Mutating a nanobody against a DUF3263 domain-containing protein

The surface that the nanobody covers on this DUF3263 domain-containing protein is formed by two helical stretches and their adjoining loops. It is rich in charged side chains, with aromatic rings among them. All structures and binding changes described here are a computational model's predictions rather than experimental observations.

Target sequence, possibly one domain of the protein: MLTDRDIHMLDFERRWWRDPSAKREAIRSEFGVSPVRYFQQLNNLISQPDALDYDPVLVRMLLRRRDG

Starting nanobody (VHH): QVQLVESGGGLVQAGGSLRLSCAASGRTSSIASMGWFRQAQGKEREFVATIFVGSGYTYYTNSVKGRFTISRDDATNTVYLQMNSLKPEDTAIYYCAARVSEGAPYFREADGYDYWGQGTQVTVSS

In silico complex, binder last:
């Protein structure tokens, strides 16, 4: 089962971020962790079956970028 | 410290609309999200809606989806709750709340919010 934080992390990735610095600052403010730690957490999250069920298109795209 | 001041509550007939406002002041740079909770007489405070300040993503409790809209004006650090198609069951004290970046990451629970306003009464008559 996905937590509130898990859902927010997936939704956060669904947004198109034109400015990488703006994304990093939003990561710090909204998730309270460094960008490095955030992406480690995201990488683990997208491997979970519940994440795929929540947003299959997004999760498959993120998995392609990670594995690709 | 962050101060939150709500306004816009009142008495309205069922089916009507109200718009609540919450102005944030003080050390607002630490805020991750701002939202609304409500407390009906004899009940626990329940989550209504929240908006994340960086991404703009919004979340709602199921009973208000399609009727309530949360929004934020970045220039004024003000959050709004547009409440349409009001029902008597929406009668409650509505509280503005803010969650900080270093705080608890759960946004649907009152315990996850660090700052609270004084509340504004919304009464929906049948």
């Amino acid at each position: 089962m996905l937590t509130d934080r898990d859902i927010h992390m997936l939704d956060f990735e669904r947004r198109w971020w034109r400015d990488p610095s703006a994304k990093r600052e939003a990561i710090r403010s909204e998730f309270g962790v460094s960008p490095v730690r955030y992406f480690q957490q995201l990488n683990n999250l997208i491997s979970q079956p519940d994440a795929l069920d929540y947003d299959p298109v997004l999760v498959r795209m993120l998995l392609r970028r990670r594995d690709g | 410290q962050v101060q939150l001041v709500e306004s816009g509550g009142g008495l309205v007939q069922a089916g009507g609309s109200l718009r609540l406002s919450c102005a944030a002041s003080g050390r607002t740079s630490s805020i991750a999200s701002m939202g609304w909770f409500r407390q009906a007489q004899g009940k626990e405070r329940e989550f209504v809606a929240t908006i994340f300040v960086g991404s703009g993503y919004t979340y709602y409790t199921n009973s208000v989806k399609g009727r309530f809209t949360i929004s934020r004006d970045d220039a004024t650090n003000t959050v709004y709750l547009q409440m349409n198609s009001l029902k008597p069951e929406d009668t409650a004290i509505y509280y503005c709340a803010a969650r900080v970046s270093e705080g608890a990451p759960y946004f649907r629970e009152a315990d996850g919010y660090d700052y609270w306003g004084q509340g504004t009464q919304v009464t929906v008559s049948s």

Numbering is sequential along each chain, with no antibody scheme applied. At the start, the binder's CDR2 loop lies against target His8, Asp11, Phe12, Arg15, Trp17 and Glu30, while CDR3 reaches target Asp4, Arg5, Ser29 and Glu30. Every mutation is in the binder, and each trial is built on and compared with the reference, the best design so far.

Trial 1. With p.Ser55Asn, p.Tyr57Met and p.Tyr59Leu together in CDR2, computed binding goes down sharply. In the reference, Ser55 hydrogen-bonds to target Glu30, and both tyrosines pack against and hydrogen-bond to target Asp11. The variant cannot be placed reliably. Removing both rings and their hydroxyls may be too much for this loop, though no single mutation can be blamed.

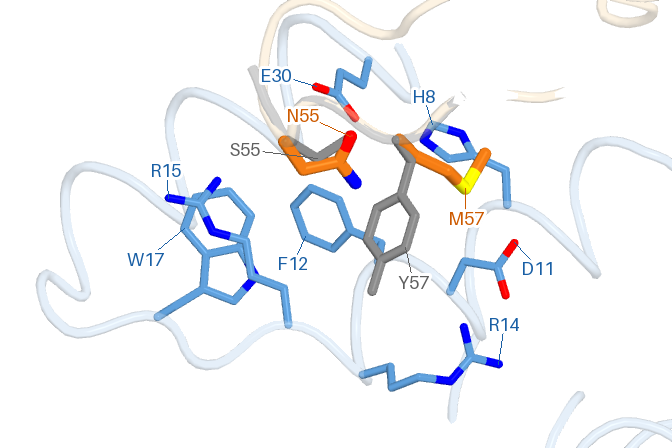
Mutations p.Ser55Asn and p.Tyr57Met laid onto the reference pose, with old side chains in gray, new ones in orange and target residues, including Asp11, Phe12 and Glu30, in blue. In every panel, a dashed line is a polar contact in that particular model; a bond that most other predictions lack is treated as absent in the text.

Trial 2. The predicted effect of p.Gly54Leu, p.Tyr59Phe and p.Arg99Ser is strongly negative. Gly54 in CDR2 and Arg99 in CDR3 both hydrogen-bond to target Glu30 in the reference, and the variant has no dependable pose. Leucine could crowd the close backbone approach at 54, while phenylalanine lacks the hydroxyl that Tyr59 offers target Asp11.

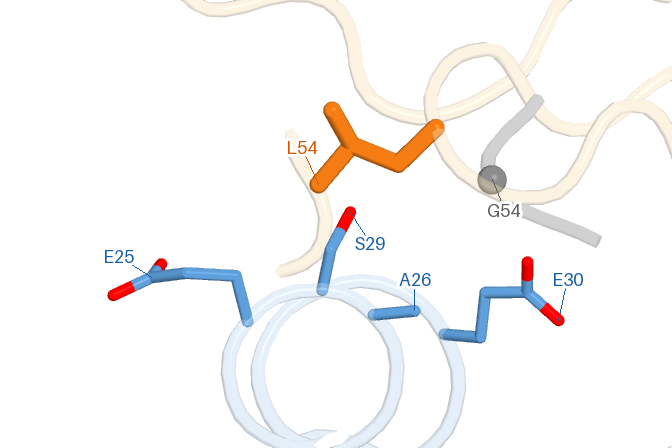
Mutation p.Gly54Leu with target Ala26, Ser29 and Glu30.

Trial 3. Combining p.Tyr57Asp, p.Tyr59Ile and p.Phe107Lys sends computed binding far down. The aromatic side chains that cover target His8, Asp11, Phe12 and Arg15 are gone, as is the CDR3 ring against target Asp4. No trustworthy pose emerges. Aspartate at 57 might also be repelled by target Asp11.

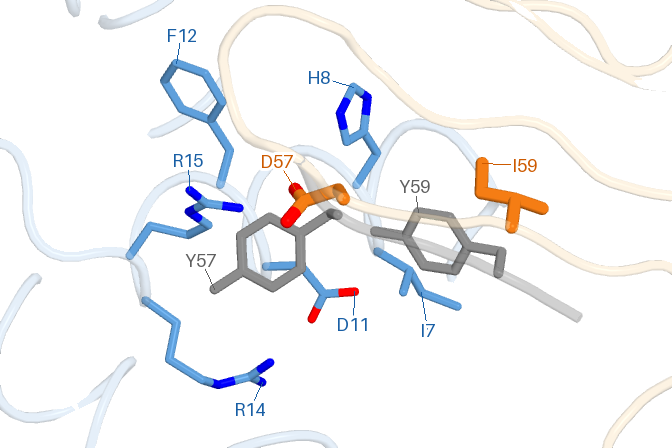
Mutations p.Tyr57Asp and p.Tyr59Ile with target His8, Asp11, Phe12 and Arg15.

Trial 4. For p.Tyr57Phe and p.Gly103Ala, the predicted effect is positive. Residue 57 gives up its hydrogen bonding to the backbone of target Asp11 and Arg15, but still packs against those residues and Phe12, and adds target His8. This suggests that packing matters more here than the hydroxyl. Residue 103, in CDR3, has no lasting contact before or after, although alanine could stiffen the loop. Both mutations enter the reference.

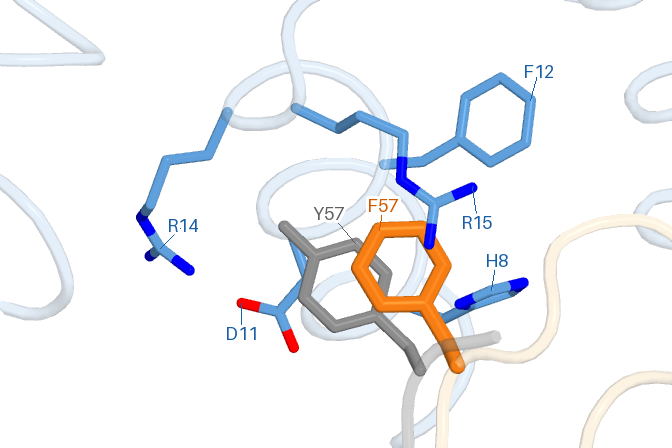
Mutation p.Tyr57Phe with target His8, Asp11, Phe12 and Arg15.

Trial 5. Computed binding goes down steeply with p.Ala32Tyr and p.Arg108Thr. Binder Ala32, in CDR1, only grazes target Ser29 and Glu30, whereas Arg108 in CDR3 forms a salt bridge with target Asp4. The variant's placement is uncertain. Threonine cannot supply that charge pairing, a plausible cost, but the bulky tyrosine may contribute too.

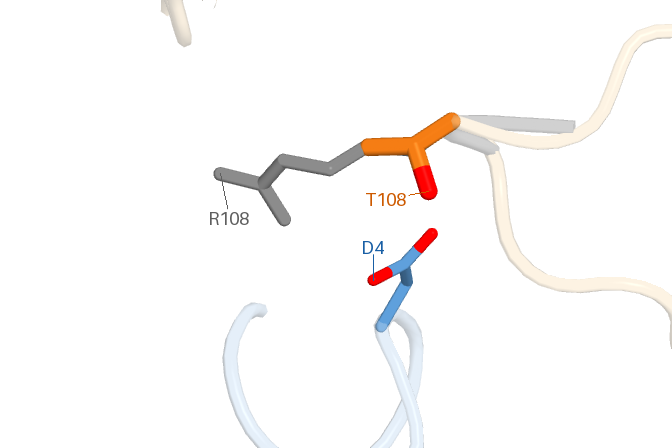
Mutation p.Arg108Thr laid onto the reference pose, with target Asp4.

Trial 6. The CDR3 pair p.Arg99His and p.Ala103Asp has a large negative predicted effect. In this reference Arg99 merely brushes target Glu30 and Ala103 makes no consistent contact, and neither replacement engages the target steadily. The contacts do not explain a loss of this size.

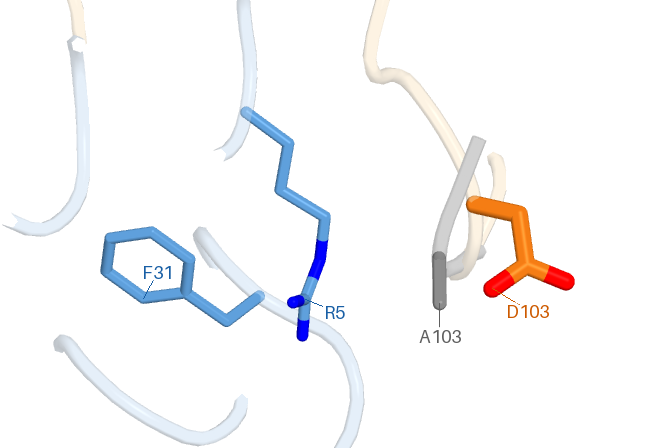
Mutation p.Ala103Asp with target Arg5 and Phe31.

Trial 7. When p.Gly54Asp accompanies p.Tyr106Phe, computed binding goes down a long way. The reference has the Gly54 backbone bonded to target Glu30 and Tyr106 resting on target Thr3 and Asp4. The model finds no convincing arrangement for the variant. Aspartate adds bulk and a like charge beside Glu30, though the missing hydroxyl at 106 could also matter.

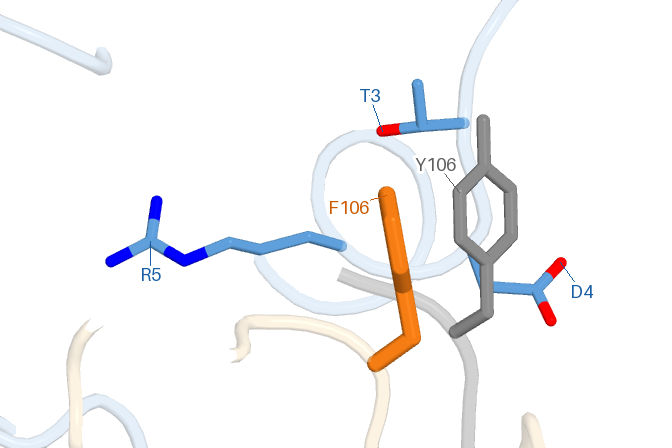
Mutation p.Tyr106Phe with target Thr3, Asp4 and Arg5.

Trial 8. Mutations p.Pro105Ile and p.Phe107Leu give a strongly negative predicted effect. In the reference, Pro105 sits against target Thr3 and bonds backbone to backbone with target Asp4 and Arg5, and Phe107 meets Asp4 through both packing and a backbone hydrogen bond. The variant's pose is unresolved. Proline's rigidity may hold this part of CDR3 in the shape those bonds require.

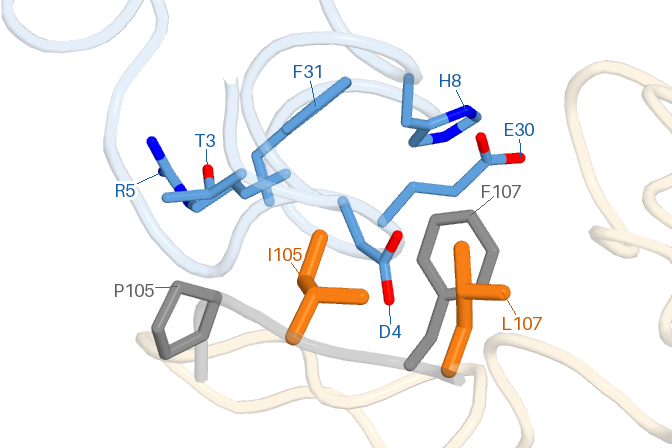
Mutations p.Pro105Ile and p.Phe107Leu with target Thr3, Asp4, Arg5 and His8.

Trial 9. With p.Ala32Leu and p.Phe57Leu, computed binding is essentially unchanged. Leu57 keeps the packing on target Asp11, Phe12 and Arg15, but both it and binder Tyr59 lose touch with target His8. Binder Leu32 now rests on target Glu30 and Gly32, binder Val53 gains target Ser29, and binder Glu102 gains target Gly32 and Val33. Gains and losses may cancel, and the reference stays as it is.

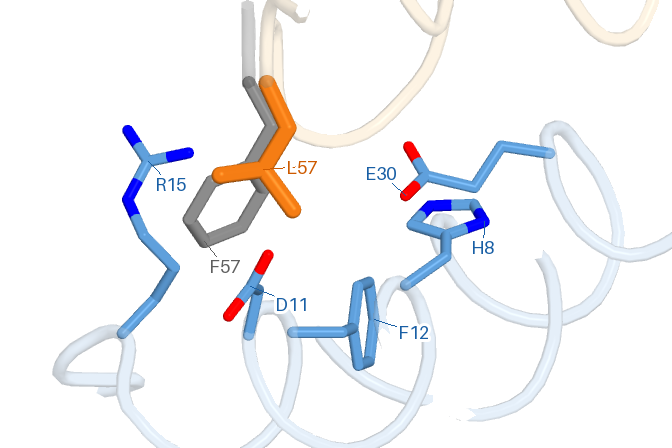
Mutation p.Phe57Leu with target His8, Asp11, Phe12 and Arg15.

Trial 10. The predicted effect of p.Ser101Leu with p.Pro105Ser is heavily negative. These CDR3 mutations replace a small residue lying against target Ser29 and the proline beside target Thr3, Asp4 and Arg5. With no reliable pose to inspect, crowding at 101 and a looser backbone at 105 both remain possible causes.

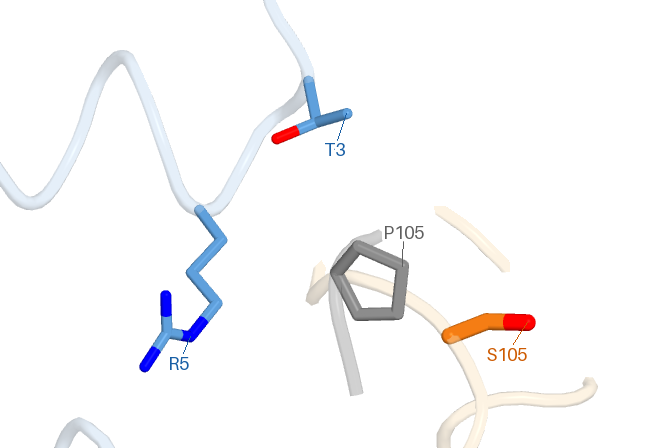
Mutation p.Pro105Ser laid onto the reference pose, with target Thr3 and Arg5.

Trial 11. Introducing p.Ser55Ala and p.Glu102Asn makes computed binding go up. Ala55 stays against target Glu30 but loses serine's side-chain bond to it, along with the contacts to target Phe12, Arg15 and Trp17. Binder Gly56 takes over from Gly54 in bonding to Glu30, and binder Tyr59 loses its hydrogen bond to target His8. Unlike Glu102, which has no steady partner, Asn102 hydrogen-bonds to target Arg5 and the backbone of Ser29 and Glu30, and packs on target Glu30 and Phe31. A neutral amide may suit the surroundings of Glu30 better than another acid. Both mutations are carried forward.

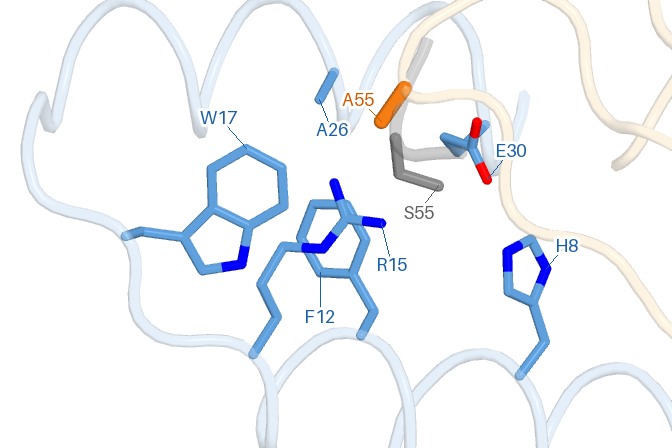
Mutation p.Ser55Ala with target Phe12, Arg15, Trp17 and Glu30.

Trial 12. After p.Gly56Leu and p.Pro105Leu, computed binding goes down severely. Both replaced residues make backbone hydrogen bonds in the reference, Gly56 to target Glu30 and Pro105 to target Asp4 and Arg5. The variant has no credible placement. Glycine and proline have unusual backbone preferences, so leucine could distort either loop.

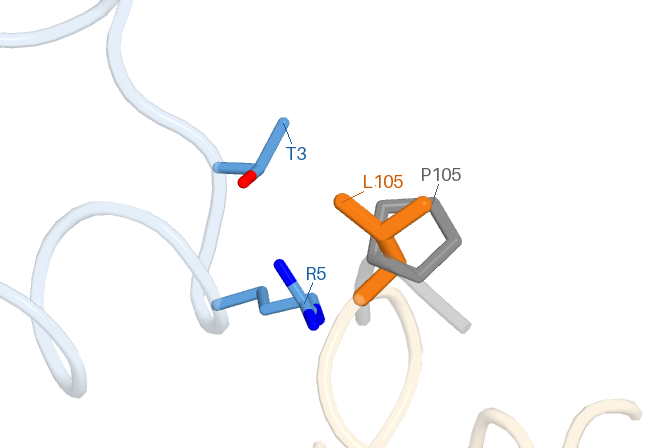
Mutation p.Pro105Leu laid onto the reference pose, with target Thr3 and Arg5.

Trial 13. For p.Val53Trp and p.Gly54Ser in CDR2, the predicted effect is negative. Both positions only skim target Ser29 and Glu30 in the reference. Ser54 gains packing and a backbone hydrogen bond with Glu30, but binder Gly56 loses its own bond, and the large Trp53 hardly reaches the target. The added bulk seems to rearrange the loop without benefit.

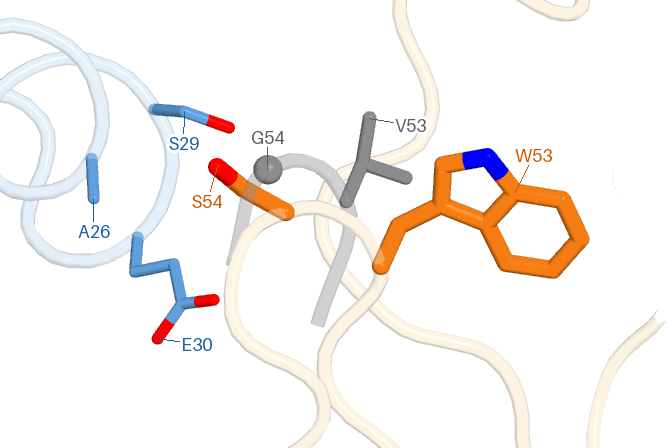
Mutations p.Gly54Ser and p.Val53Trp with target Ala26, Ser29 and Glu30.

Trial 14. Reverting with p.Phe57Tyr and p.Ala103Gly has a large negative predicted effect. In this reference, Phe57 packs on target His8, Asp11, Phe12, Arg15 and Glu30, and the Ala103 backbone bonds to target Arg5. The variant yields no dependable pose. The direction agrees with trial 4, but because the same positions change together, their contributions remain inseparable.

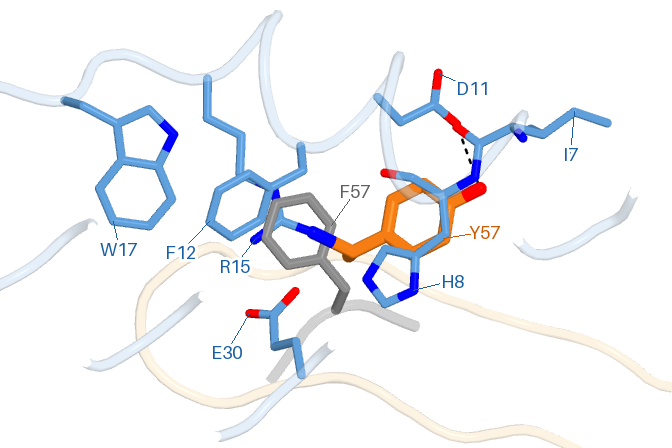
Mutation p.Phe57Tyr with target His8, Asp11, Phe12, Arg15 and Glu30.

Trial 15. Computed binding goes far down with p.Phe52Leu and p.Tyr106Asp. In the reference, Phe52 in CDR2 spans target His8 and Glu30, and Tyr106 covers target Thr3 and Asp4. The model cannot settle the variant on the target. Leucine offers less packing surface than the ring, and aspartate may be repelled by Asp4.

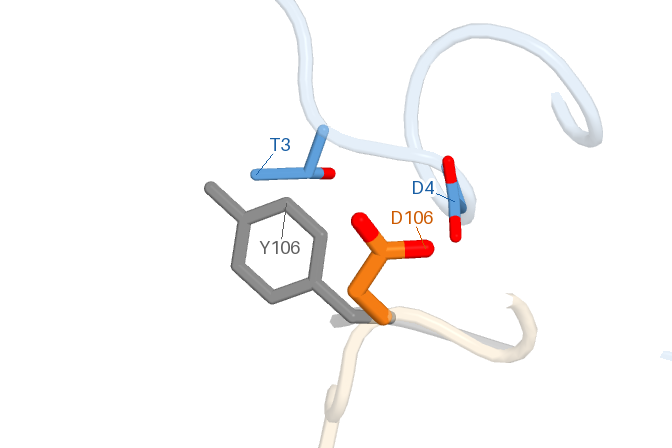
Mutation p.Tyr106Asp laid onto the reference pose, with target Thr3 and Asp4.

Trial 16. Together, p.Ile31Leu, p.Ala55Ser and p.Glu109Arg have a positive predicted effect. Ser55 recovers its packing on target Phe12 and Trp17, its backbone bond to target Arg15 and its side-chain bond to target Glu30. Binder Gly54 replaces Gly56 in bonding to Glu30, Tyr59 bonds to target His8 again, and Ser101 packs on target Ser29, while Asn102 loses its bonds to the target backbone. Binder positions 31 (CDR1) and 109 (CDR3) have no lasting contact before or after, though arginine might complement the target's acidic residues from a distance. The credit cannot be divided, and all three mutations are kept.

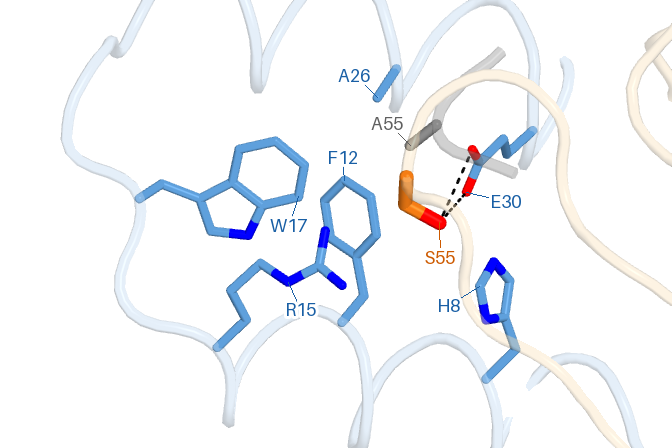
Mutation p.Ala55Ser with target Phe12, Arg15, Trp17 and Glu30.

The design from trial 16 is the best overall, with a confidently modelled interface and computed binding far above that of the start. It carries p.Ile31Leu, p.Tyr57Phe, p.Glu102Asn, p.Gly103Ala and p.Glu109Arg.

Final nanobody: QVQLVESGGGLVQAGGSLRLSCAASGRTSSLASMGWFRQAQGKEREFVATIFVGSGFTYYTNSVKGRFTISRDDATNTVYLQMNSLKPEDTAIYYCAARVSNAAPYFRRADGYDYWGQGTQVTVSS

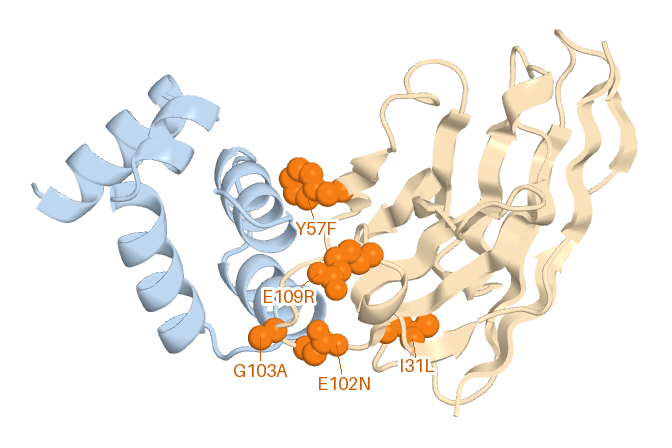
The whole final complex, with the target in pale blue, the binder in pale orange and side chains that differ from the start as orange spheres.

For this target, the predictions favor a CDR2 that combines aromatic packing with small residues. Binder Phe52, Phe57 and Tyr59 cover the patch around target His8, Asp11, Phe12 and Arg15, with the Tyr59 hydroxyl bonding to His8 and Asp11. Position 57 appears to suit a hydrophobic side chain, with leucine tolerated alongside Leu32. Binder Gly54 and Ser55 bring the loop close enough to hydrogen-bond to target Glu30, although alanine at 55 also appears in a design with a predicted gain.

In CDR3, the predictions favor a small polar Ser101 against target Ser29, and Pro105, Tyr106, Phe107 and Arg108 around target Thr3, Asp4 and Arg5. That segment supplies backbone hydrogen bonds, ring packing and a salt bridge to Asp4. Binder Asn102, Ala103, Leu31 and Arg109 accompany predicted gains without being main contacts in the final model.

The predictions argue against enlarging binder Gly54 or Gly56, replacing Pro105, Tyr59 or Arg108, and placing acids beside target Asp4, Asp11 or Glu30. Since every trial changes several residues, these preferences are inferred from combinations.